Designing an antibody Fv against Escherichia coli YmjA

The target is YmjA, an uncharacterized protein from Escherichia coli. The site is a mostly helical surface that mixes hydrophobic and charged side chains.

Target sequence: MNHDIPLKYFDIADEYATECAEPVAEAERTPLAHYFQLLLTRLMNNEEISEEAQHEMAAEAGINPVRIDEIAEFLNQWGNE

Starting Fv: VH: QVQLQESGPGLVKPSETLSLTCTVSGFSVGGSLWHWVRQAPGKGLEWLGVIRGEEIRIYNTPFTSRLTISVDTSKNQFSLKLSSVTAADTAVYYCARSHRLALDHWGQGTLVTVSS VL: EIVLTQSPDFQSVTPKEKVTITCRASQSIGNDLHWYQQKPDQSPKLLIKHANQLQSGIPSRFSGSGSGTDFTLTINSLEAEDAATYYCQQDYSNLFTFGQGTKLEIK

Computed backbone of the complex, before any changes:
């Protein structure tokens, strides 16, 4: 089974996990990677993403929607590397 | 600061299992992506697979039936087992760490010869 | 499988000259390409990450460029110590692949 979520999204999720306020459980890692994939794919295509779209992606990926705003803030800082 | 060291037998008989261990220092084995890469004498680099924690194991397509990569957090090690070896598996075997998917730290490599 | 084809396979080069090595991907991979140097009997060493980002500790005579399918490693003023084999590697797929390598020798 070699067509899993791209490894780069696990790397980003792992970086987020070192900075987030609420600890990330191991079971949350794959859902987080999936959410980063959905979000970054749209952002790299220069799409504007509504709050409603963020909640839809959170639901699809299976992450707790309380993380949405923290993830957005993380990506703003992460992009300035 | 991060250091990787391969260890294991340098000689393996055909049809047996090649078994190697990578000992990691300066970083927790549970916190990154860990790779095995090999290089046959006089040939190029061949990526074998990657492990991350207990959830992610990805093996290069030719090896999916023969390769097992595992992690031992208590010893801060990860390991490779390659079953049913032939002379074509003779190579220098490297362990490596990636960060943002670039292989930024490599072990020194260990030659494994498959010979009767 | 994403195939990376390097060119040339081998090049004999004069010190102080500019050297270019190319890597062509079989499909678009964005900037998901890294370059490694391997000297005889040594482990590979990361030179360039993400097509054009120089790794810490690598001399500034090394640079990378390209995106999509065509990538170039440049050594602006070759030094004797740069005699080595150079590999590109992609991470766009979860199945990482390396180019076949380019060996540089000093004339």
């Amino acid at each position: 089974m070699n067509h899993d979520i791209p490894l780069k999204y696990f790397d980003i999720a792992d970086e987020y996990a070192t900075e987030c306020a609420e600890p990330v459980a191991e079971a949350e890692r794959t859902p987080l990677a999936h959410y980063f994939q959905l979000l970054l794919t749209r952002l790299m295509n220069n799409e504007e993403i509504s709050e409603e779209a963020q909640h839809e992606m959170a639901a699809e990926a299976g992450i707790n929607p309380v993380r949405i705003d923290e993830i957005a803030e993380f990506l703003n800082q992460w992009g300035n590397e | 600061q991060v250091q990787l060291q391969e260890s294991g037998p340098g000689l393996v008989k055909p049809s047996e299992t090649l078994s190697l261990t990578c000992t990691v220092s300066g970083f927790s084995v549970g916190g990154s992506l860990w790779h095995w890469v090999r290089q046959a004498p006089g040939k190029g680099l061949e990526w074998l697979g990657v492990i991350r924690g207990e959830e992610i194991r990805i093996y290069n397509t030719p090896f999916t039936s023969r390769l097992t990569i595992s992690v031992d957090t208590s010893k801060n090690q990860f390991s490779l087992k390659l079953s049913s070896v032939t002379a074509a598996d003779t190579a220098v075997y490297y362990c490596a760490r990636s960060h943002r998917l670039a292989l930024d730290h490599w072990g020194q490599g260990t030659l494994v010869t498959v010979s009767s | 499988e994403i195939v990376l084809t390097q060119s040339p396979d081998f090049q004999s080069v004069t010190p102080k000259e500019k050297v270019t090595i190319t890597c062509r991907a079989s499909q678009s991979i964005g900037n998901d390409l890294h370059w490694y140097q391997q000297k005889p009997d040594q482990s590979p060493k990361l030179l360039i990450k993400h097509a054009n980002q120089l790794q810490s500790g690598i001399p500034s005579r090394f640079s990378g460029s390209g995106s999509g399918t065509d990538f170039t490693l440049t050594i602006n003023s070759l030094e004797a110590e740069d005699a080595a084999t150079y590999y590109c590697q992609q991470d766009y797929s979860n199945l990482f692949t390396f180019g076949q390598g380019t060996k540089l020798e000093i004339k």

Binder residues carry H: for the heavy chain or L: for the light, and target residues have no prefix. Numbering is sequential along each chain. All structures and binding changes here are computed predictions, not measurements.

The starting Fv, our first lead, packs around target Leu7 and forms salt bridges with Asp14, Glu15, Glu26 and Glu81. Each mutant is built on the current lead, and its substitutions carry forward only if it takes over.

1. Combining H:Glu55Arg, H:Ile56Lys and H:Leu101Gln produces looser predicted binding than the current lead. Originally, H:Glu55 hydrogen-bonds to Thr30, H:Ile56 rests against Phe10, and H:Leu101 covers Leu7 and Lys8. The mutant cannot be placed reliably, so we can only infer that polar side chains replace those hydrophobic contacts poorly.

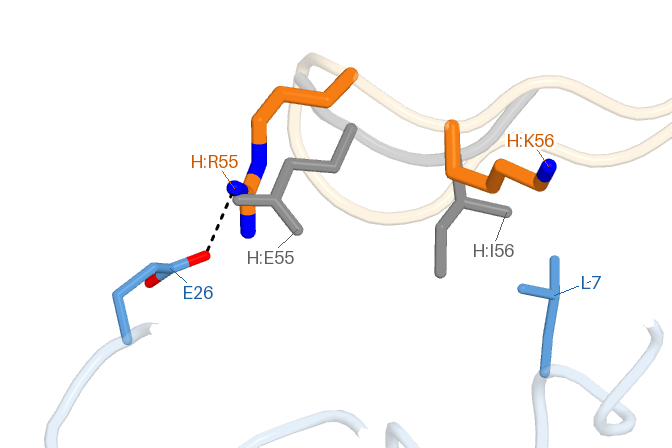
H:Glu55Arg and H:Ile56Lys near Leu7 and Glu26, with the old binder overlaid on the new pose (old side chains gray, new orange, target blue). In every panel, a dashed line is a polar contact in that particular model; a bond that most other predictions lack is treated as absent in the text.

2. The H:Gly30Ser, H:Ser98Gln, L:Asn31Phe form is predicted to grip the target more tightly, and becomes the current lead. In CDR-L1, L:Asn31 had no stable partner, whereas the phenylalanine lies against Met44 and Asn45. Burying that ring plausibly helps, since H:Ser30 makes no lasting contact and H:Gln98 only grazes Lys8. However, the binder also shifts, bringing H:Leu33 onto Leu7 and Lys8 and giving up Glu26 and Thr30, so credit cannot be assigned.

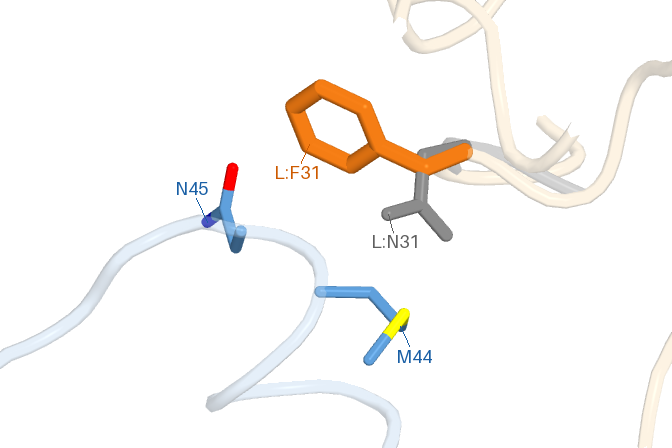
L:Asn31Phe beside Met44 and Asn45, with the old binder overlaid on the new pose.

3. The H:Gly31His, H:Arg100Ser, L:Asn94Asp variant is predicted to bind about as well. Serine at H:100, in CDR-H3, loses the salt bridges to Glu15 and Glu81 but still meets Trp78, while L:Asp94 preserves the hydrogen bond to the Leu7 backbone. Exposed salt bridges often add little, because water competes for the charges.

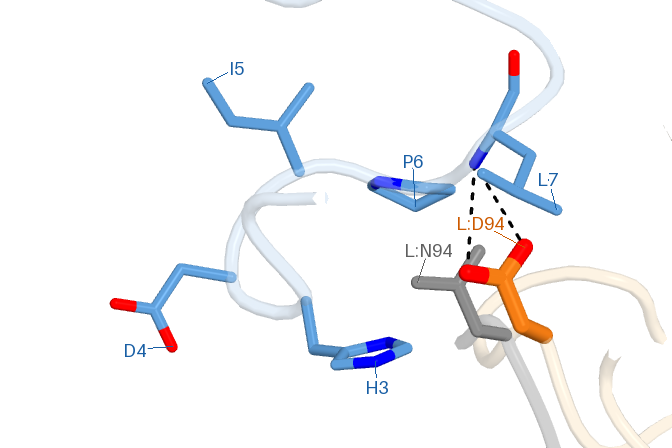
L:Asn94Asp beside the target stretch from His3 to Leu7.

4. For the H:Ile58His, H:Gln98Asn, H:Arg100His variant, computed affinity holds steady. H:His58 stays against Leu7, and H:His100 trades salt bridges for hydrogen bonds to Glu15, Trp78 and Glu81. This acidic patch seems to accept hydrogen bonding in place of charge pairing.

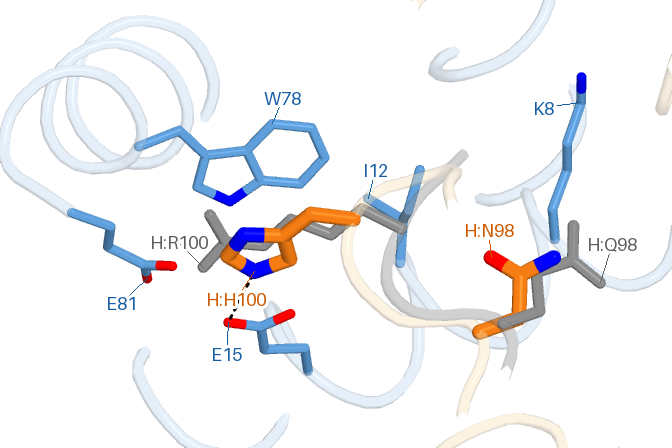
H:Arg100His and H:Gln98Asn with Lys8, Glu15, Trp78 and Glu81.

5. With L:Phe31Glu, L:Asp32Ile and L:Gln53Leu in place, the binder is expected to match the current lead. L:Ile32 gives up a salt bridge to Lys8 and touches Thr41. L:Glu31 hydrogen-bonds to Asn45, while L:Leu53 takes over the ring's contact with Met44, so gains and losses may cancel.

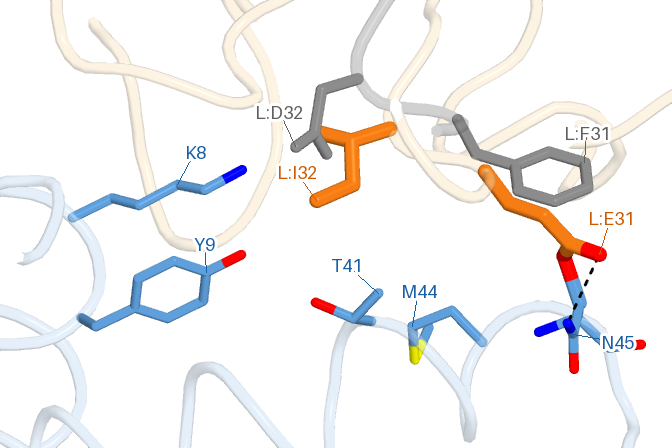
L:Phe31Glu and L:Asp32Ile with Lys8, Thr41, Met44 and Asn45.

6. Pairing H:Leu101Asn with L:Asn94Asp produces looser predicted binding. The leucine's packing against Lys8 and Ile12 gives way to a backbone hydrogen bond with Asp11, and the binder moves. L:Asp94 keeps its predecessor's contacts and was tolerated in mutant 3, so suspicion falls on the lost hydrophobic side chain.

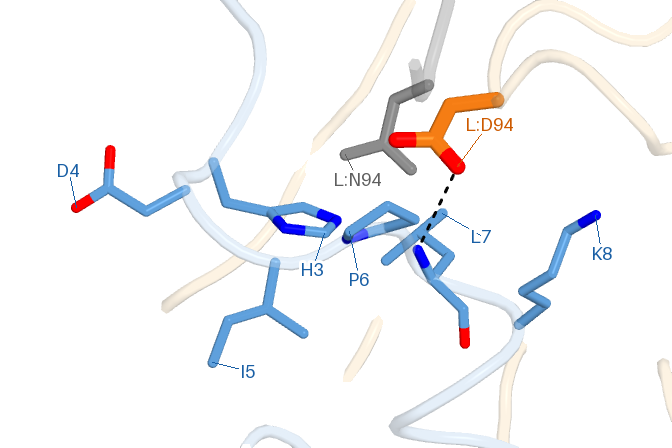
L:Asn94Asp alongside target residues His3 to Lys8.

7. The H:Arg100Asn, H:Leu101Met, H:Leu103Ile form is modelled as gripping just as tightly. H:Asn100 loses the salt bridges but hydrogen-bonds to Trp78, and H:103 still lacks a steady partner. H:Met101 retains Lys8 and Ile12 and adds Tyr9 and Trp78, suggesting that a flexible hydrophobic chain can stand in for leucine.

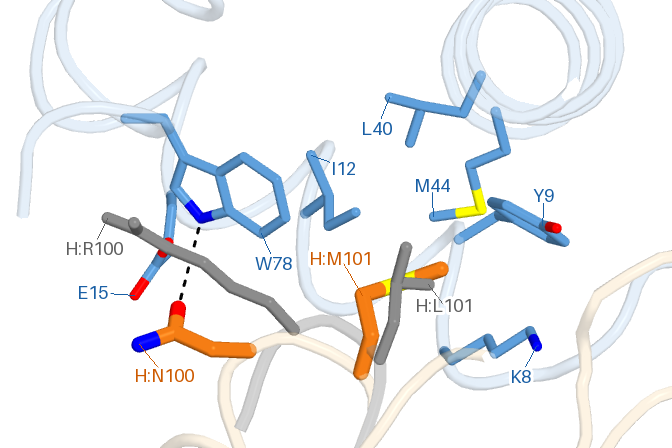
H:Leu101Met and H:Arg100Asn with Lys8, Tyr9, Ile12 and Trp78.

8. The H:Ile58Leu, H:Gln98Ile, L:Gly30Ser variant is predicted to bind worse. Leucine at H:58 loses the contact that its isomer made with Leu7, so shape may matter as much as hydrophobicity. The other two new residues only brush the target. Elsewhere, L:Phe31 leaves Met44 and L:Asp91 loses a backbone hydrogen bond to Lys8.

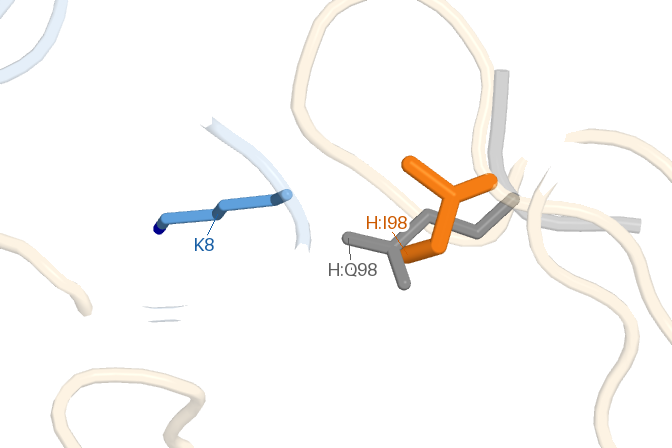
H:Gln98Ile next to Lys8.

9. For the H:Ile56Tyr, L:Asp32Val variant, predicted affinity declines sharply. The old residues packed against Leu7 and paired with Lys8, respectively, and no dependable pose shows what the new ones do. Mutant 5 tolerated losing that salt bridge, so crowding by tyrosine, or a lack of compensating contacts, may be responsible.

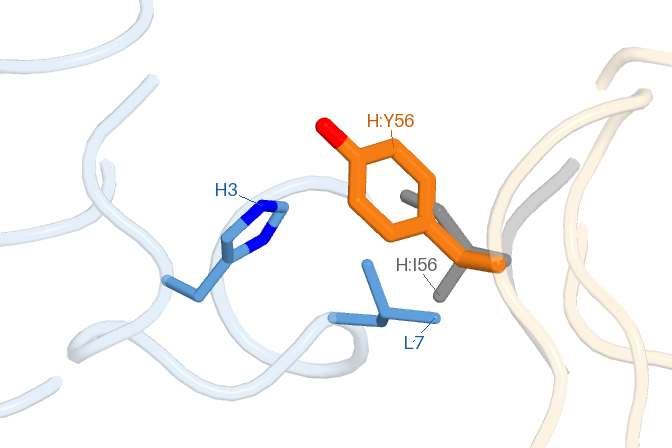
H:Ile56Tyr near His3 and Leu7, with the old binder overlaid on the new pose.

10. With H:Gly31Tyr, H:Leu101Ile and L:Asp32Trp, the binder is expected to underperform the current lead. H:Tyr31 finds no stable partner, and H:Ile101 meets Trp78 instead of Lys8 and Ile12. L:Trp32 spreads over Lys8, Tyr9 and Met44 but cannot form a salt bridge. The added bulk apparently fails to repay the losses around Lys8.

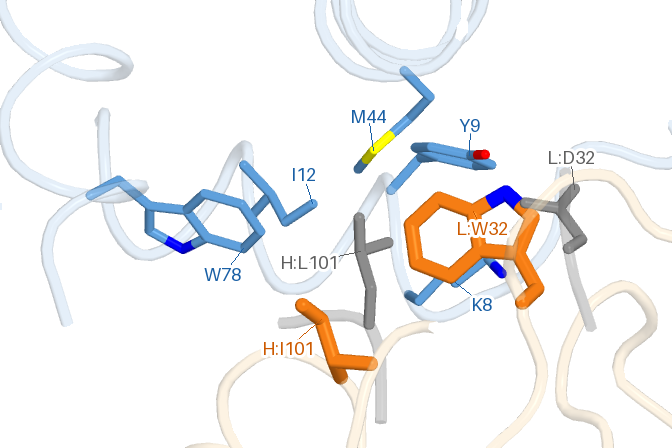
L:Asp32Trp and H:Leu101Ile with Lys8, Tyr9, Ile12, Met44 and Trp78.

11. Introducing H:Gly31Tyr, H:Ile56Met and H:Arg100Lys produces equivalent predicted binding. H:Met56 keeps Leu7 and reaches Met1, H:Lys100 keeps Trp78 and the Glu81 salt bridge, and H:Tyr31 merely skims Asp11. Both substantial contacts retain their chemical character, which may explain the tie.

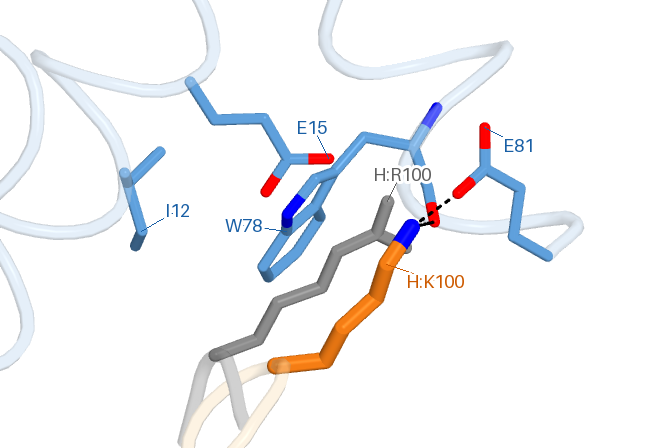
H:Arg100Lys with Ile12, Glu15, Trp78 and Glu81.

12. The H:Ile58Tyr, H:Arg100Tyr, L:His50Met form is predicted to grip slightly more tightly, and becomes the current lead. H:Tyr58 keeps Leu7, H:Tyr100 keeps Trp78 without the salt bridges, and L:Met50 touches Lys8 as well as Met44. Aromatic and nonpolar surfaces suit these partners, though lost packing at H:Ile56 and H:Leu101 may limit the gain.

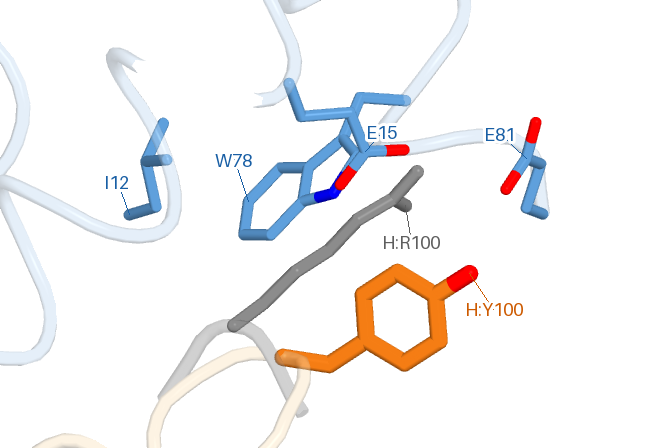
H:Arg100Tyr with Ile12, Glu15, Trp78 and Glu81.

13. The H:Gly31His, L:Asn94Asp variant is predicted to bind better, and takes over as the current lead. H:His31 has no persistent contact. L:Asp94 keeps the Leu7 backbone bond, drops one to Ile5 and packs against Pro6. Elsewhere, H:Arg52 and H:Ile56 close onto Leu7. Both substitutions gave no gain in mutant 3, and their own contacts hardly explain this one, so context probably matters.

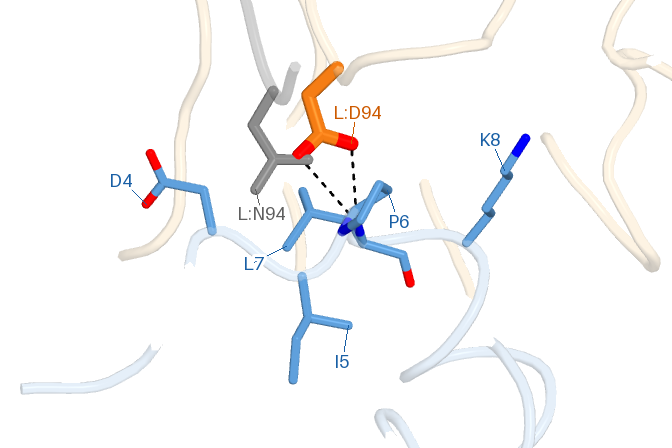
L:Asn94Asp with Ile5, Pro6, Leu7 and Lys8.

14. For the H:Gln98Thr, H:Tyr100Ser, L:Met50His variant, modelled affinity holds steady. H:Ser100 exchanges packing against Glu15 and Trp78 for hydrogen bonds to Asp11 and Glu15, H:Thr98 settles against Asp11, and L:His50 leaves Met44. The binder shifts to engage Thr18, Glu26 and Arg29, perhaps offsetting its losses.

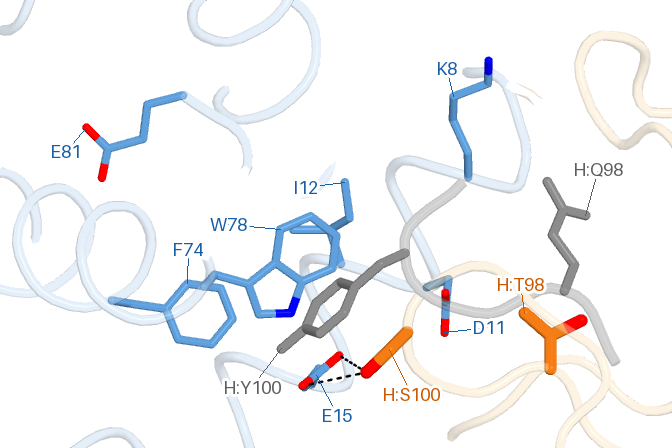
H:Tyr100Ser and H:Gln98Thr with Asp11, Glu15 and Trp78.

15. With H:Leu33Gln, H:Val50Asn and H:Arg52Val, the binder is expected to fall far short of the current lead. H:Gln33 hydrogen-bonds to Asp11 but no longer covers Leu7 and Lys8, and H:Asn50 loses a faint touch on Leu7. H:Val52 lacks arginine's salt bridge to Asp14 and its packing against Leu7 and Phe10. Together, these changes seem to dismantle the centre of the interface.

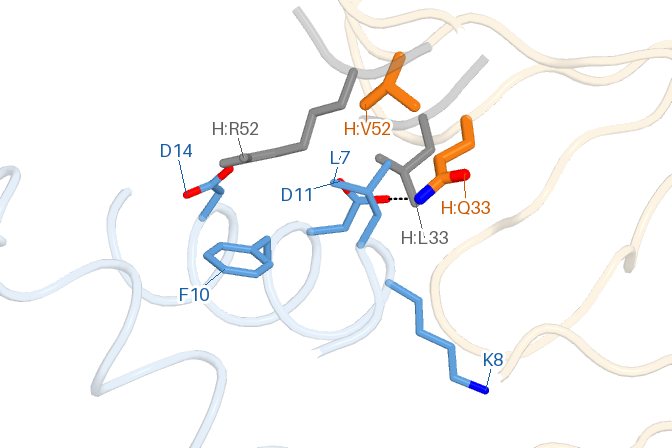
H:Leu33Gln and H:Arg52Val with Leu7, Lys8, Phe10, Asp11 and Asp14.

16. Combining H:Arg52Ile, L:Asp32Gln and L:Asp94Val produces much looser predicted binding. H:Ile52 retains only Phe10, L:Gln32 reduces the Lys8 salt bridge to a hydrogen bond, and L:Val94 packs without bonding to the Leu7 backbone. Losing three polar anchors at once plausibly explains both the drop and the accompanying shift in pose.

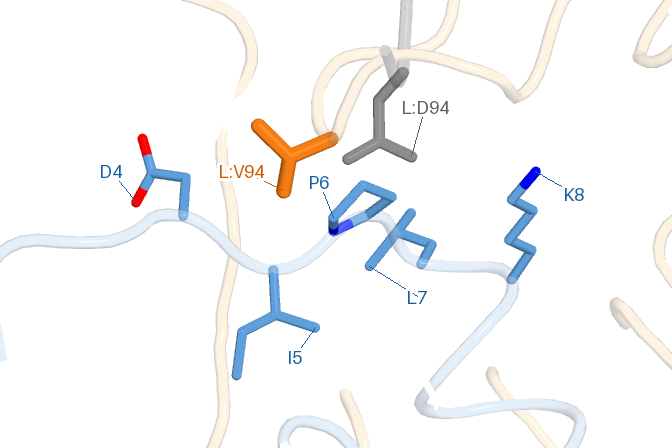
L:Asp94Val alongside target residues Asp4 to Lys8.

17. The H:Tyr100Asn, L:Gln53Ser, L:Tyr92Asp form is predicted to grip far less tightly. H:Asn100 still meets Trp78, as in the tolerated mutant 7, and the replaced light-chain residues only grazed Met44 and Pro6. These local changes explain little. The cost may be indirect, since H:Leu33, H:Arg52 and L:Phe31 lose Lys8, Leu7 and Met44, respectively.

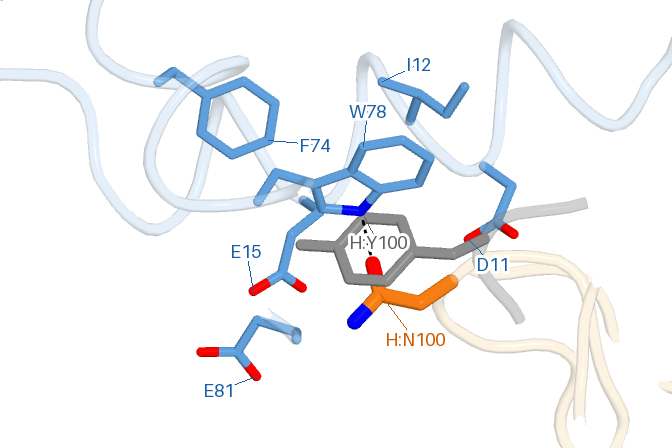
H:Tyr100Asn with Asp11, Glu15 and Trp78.

18. The H:Ser32Asn, L:Phe31Val, L:Asp94Arg variant is predicted to bind about as well. In a shifted pose, H:Asn32 remains marginal, L:Val31 keeps Met44, and L:Arg94 bonds to the backbone of Asn2 and Ile5 instead of Leu7. The charge reversal may be tolerated because backbone offers both hydrogen-bond donors and acceptors.

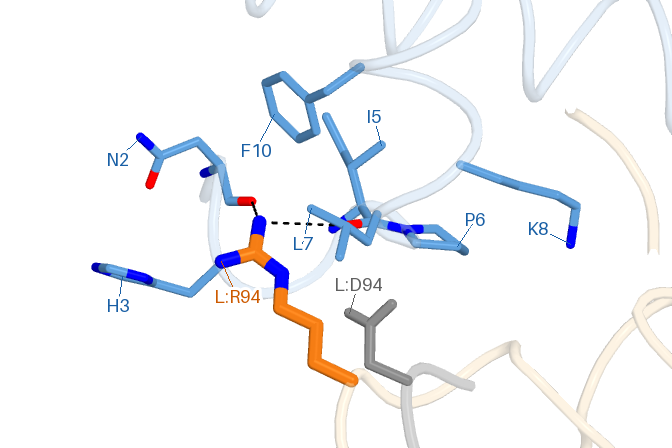
L:Asp94Arg with Asn2, His3, Ile5 and Leu7.

19. For the H:Leu101Asn, L:Met50His variant, computed affinity declines steeply. H:Asn101 abandons Lys8 and Ile12 for hydrogen bonds to Asp11 and Asn80, while L:His50 moves from Met44 to Gly79 as the binder repositions. Mutant 14 tolerated that histidine, so the missing leucine is again the likelier cause.

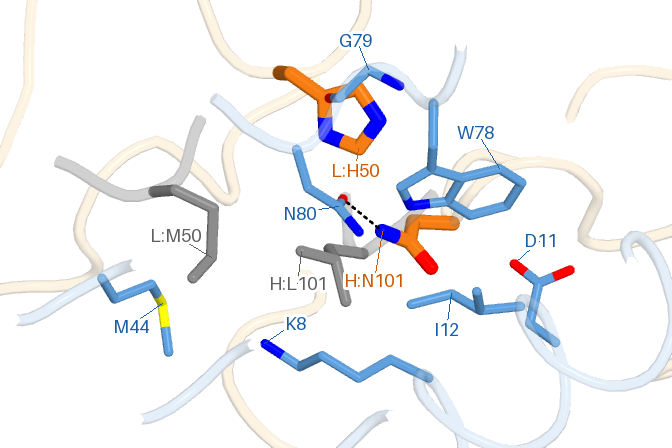
H:Leu101Asn and L:Met50His with Lys8, Asp11, Ile12, Met44, Gly79 and Asn80.

The best design is mutant 13, predicted to bind far better than the starting Fv, with moderate confidence in its interface. It carries H:Gly30Ser, H:Gly31His, H:Ile58Tyr, H:Ser98Gln, H:Arg100Tyr, L:Asn31Phe, L:His50Met and L:Asn94Asp.

Final Fv: VH: QVQLQESGPGLVKPSETLSLTCTVSGFSVSHSLWHWVRQAPGKGLEWLGVIRGEEIRYYNTPFTSRLTISVDTSKNQFSLKLSSVTAADTAVYYCARQHYLALDHWGQGTLVTVSS VL: EIVLTQSPDFQSVTPKEKVTITCRASQSIGFDLHWYQQKPDQSPKLLIKMANQLQSGIPSRFSGSGSGTDFTLTINSLEAEDAATYYCQQDYSDLFTFGQGTKLEIK

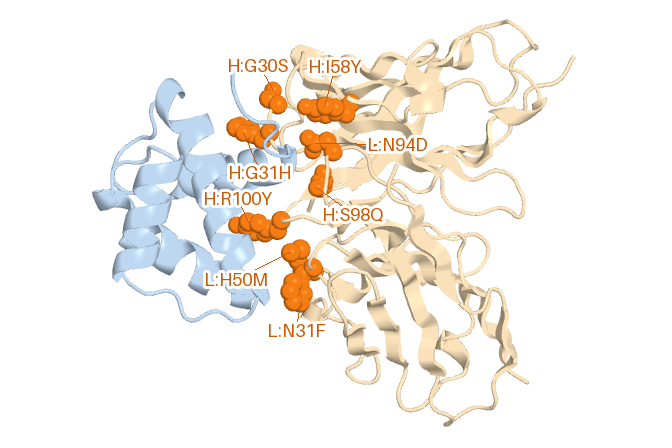
The final complex, with the target pale blue, the binder pale orange and side chains that differ from the start as orange spheres.

What does YmjA want from a binder? Every mutant changes several residues, so individual roles remain inferences. The predictions favor hydrophobic cover over Leu7, Lys8 and Ile12, supplied by H:Leu33, H:Ile56, H:Tyr58 and leucine or methionine at H:101. Around this core they favor H:Arg52 paired with Asp14, L:Asp32 and L:Asp91 paired with Lys8, and a side chain at L:94 that hydrogen-bonds to the target backbone.

At the edges, the predictions favor nonpolar contact with Met44, here from L:Phe31 and L:Met50. Position H:100 is permissive: tyrosine against Trp78 serves well, and positive charge seems unnecessary. They argue against polar replacements at H:101, and against stripping several core contacts or polar anchors together, even when new contacts appear elsewhere.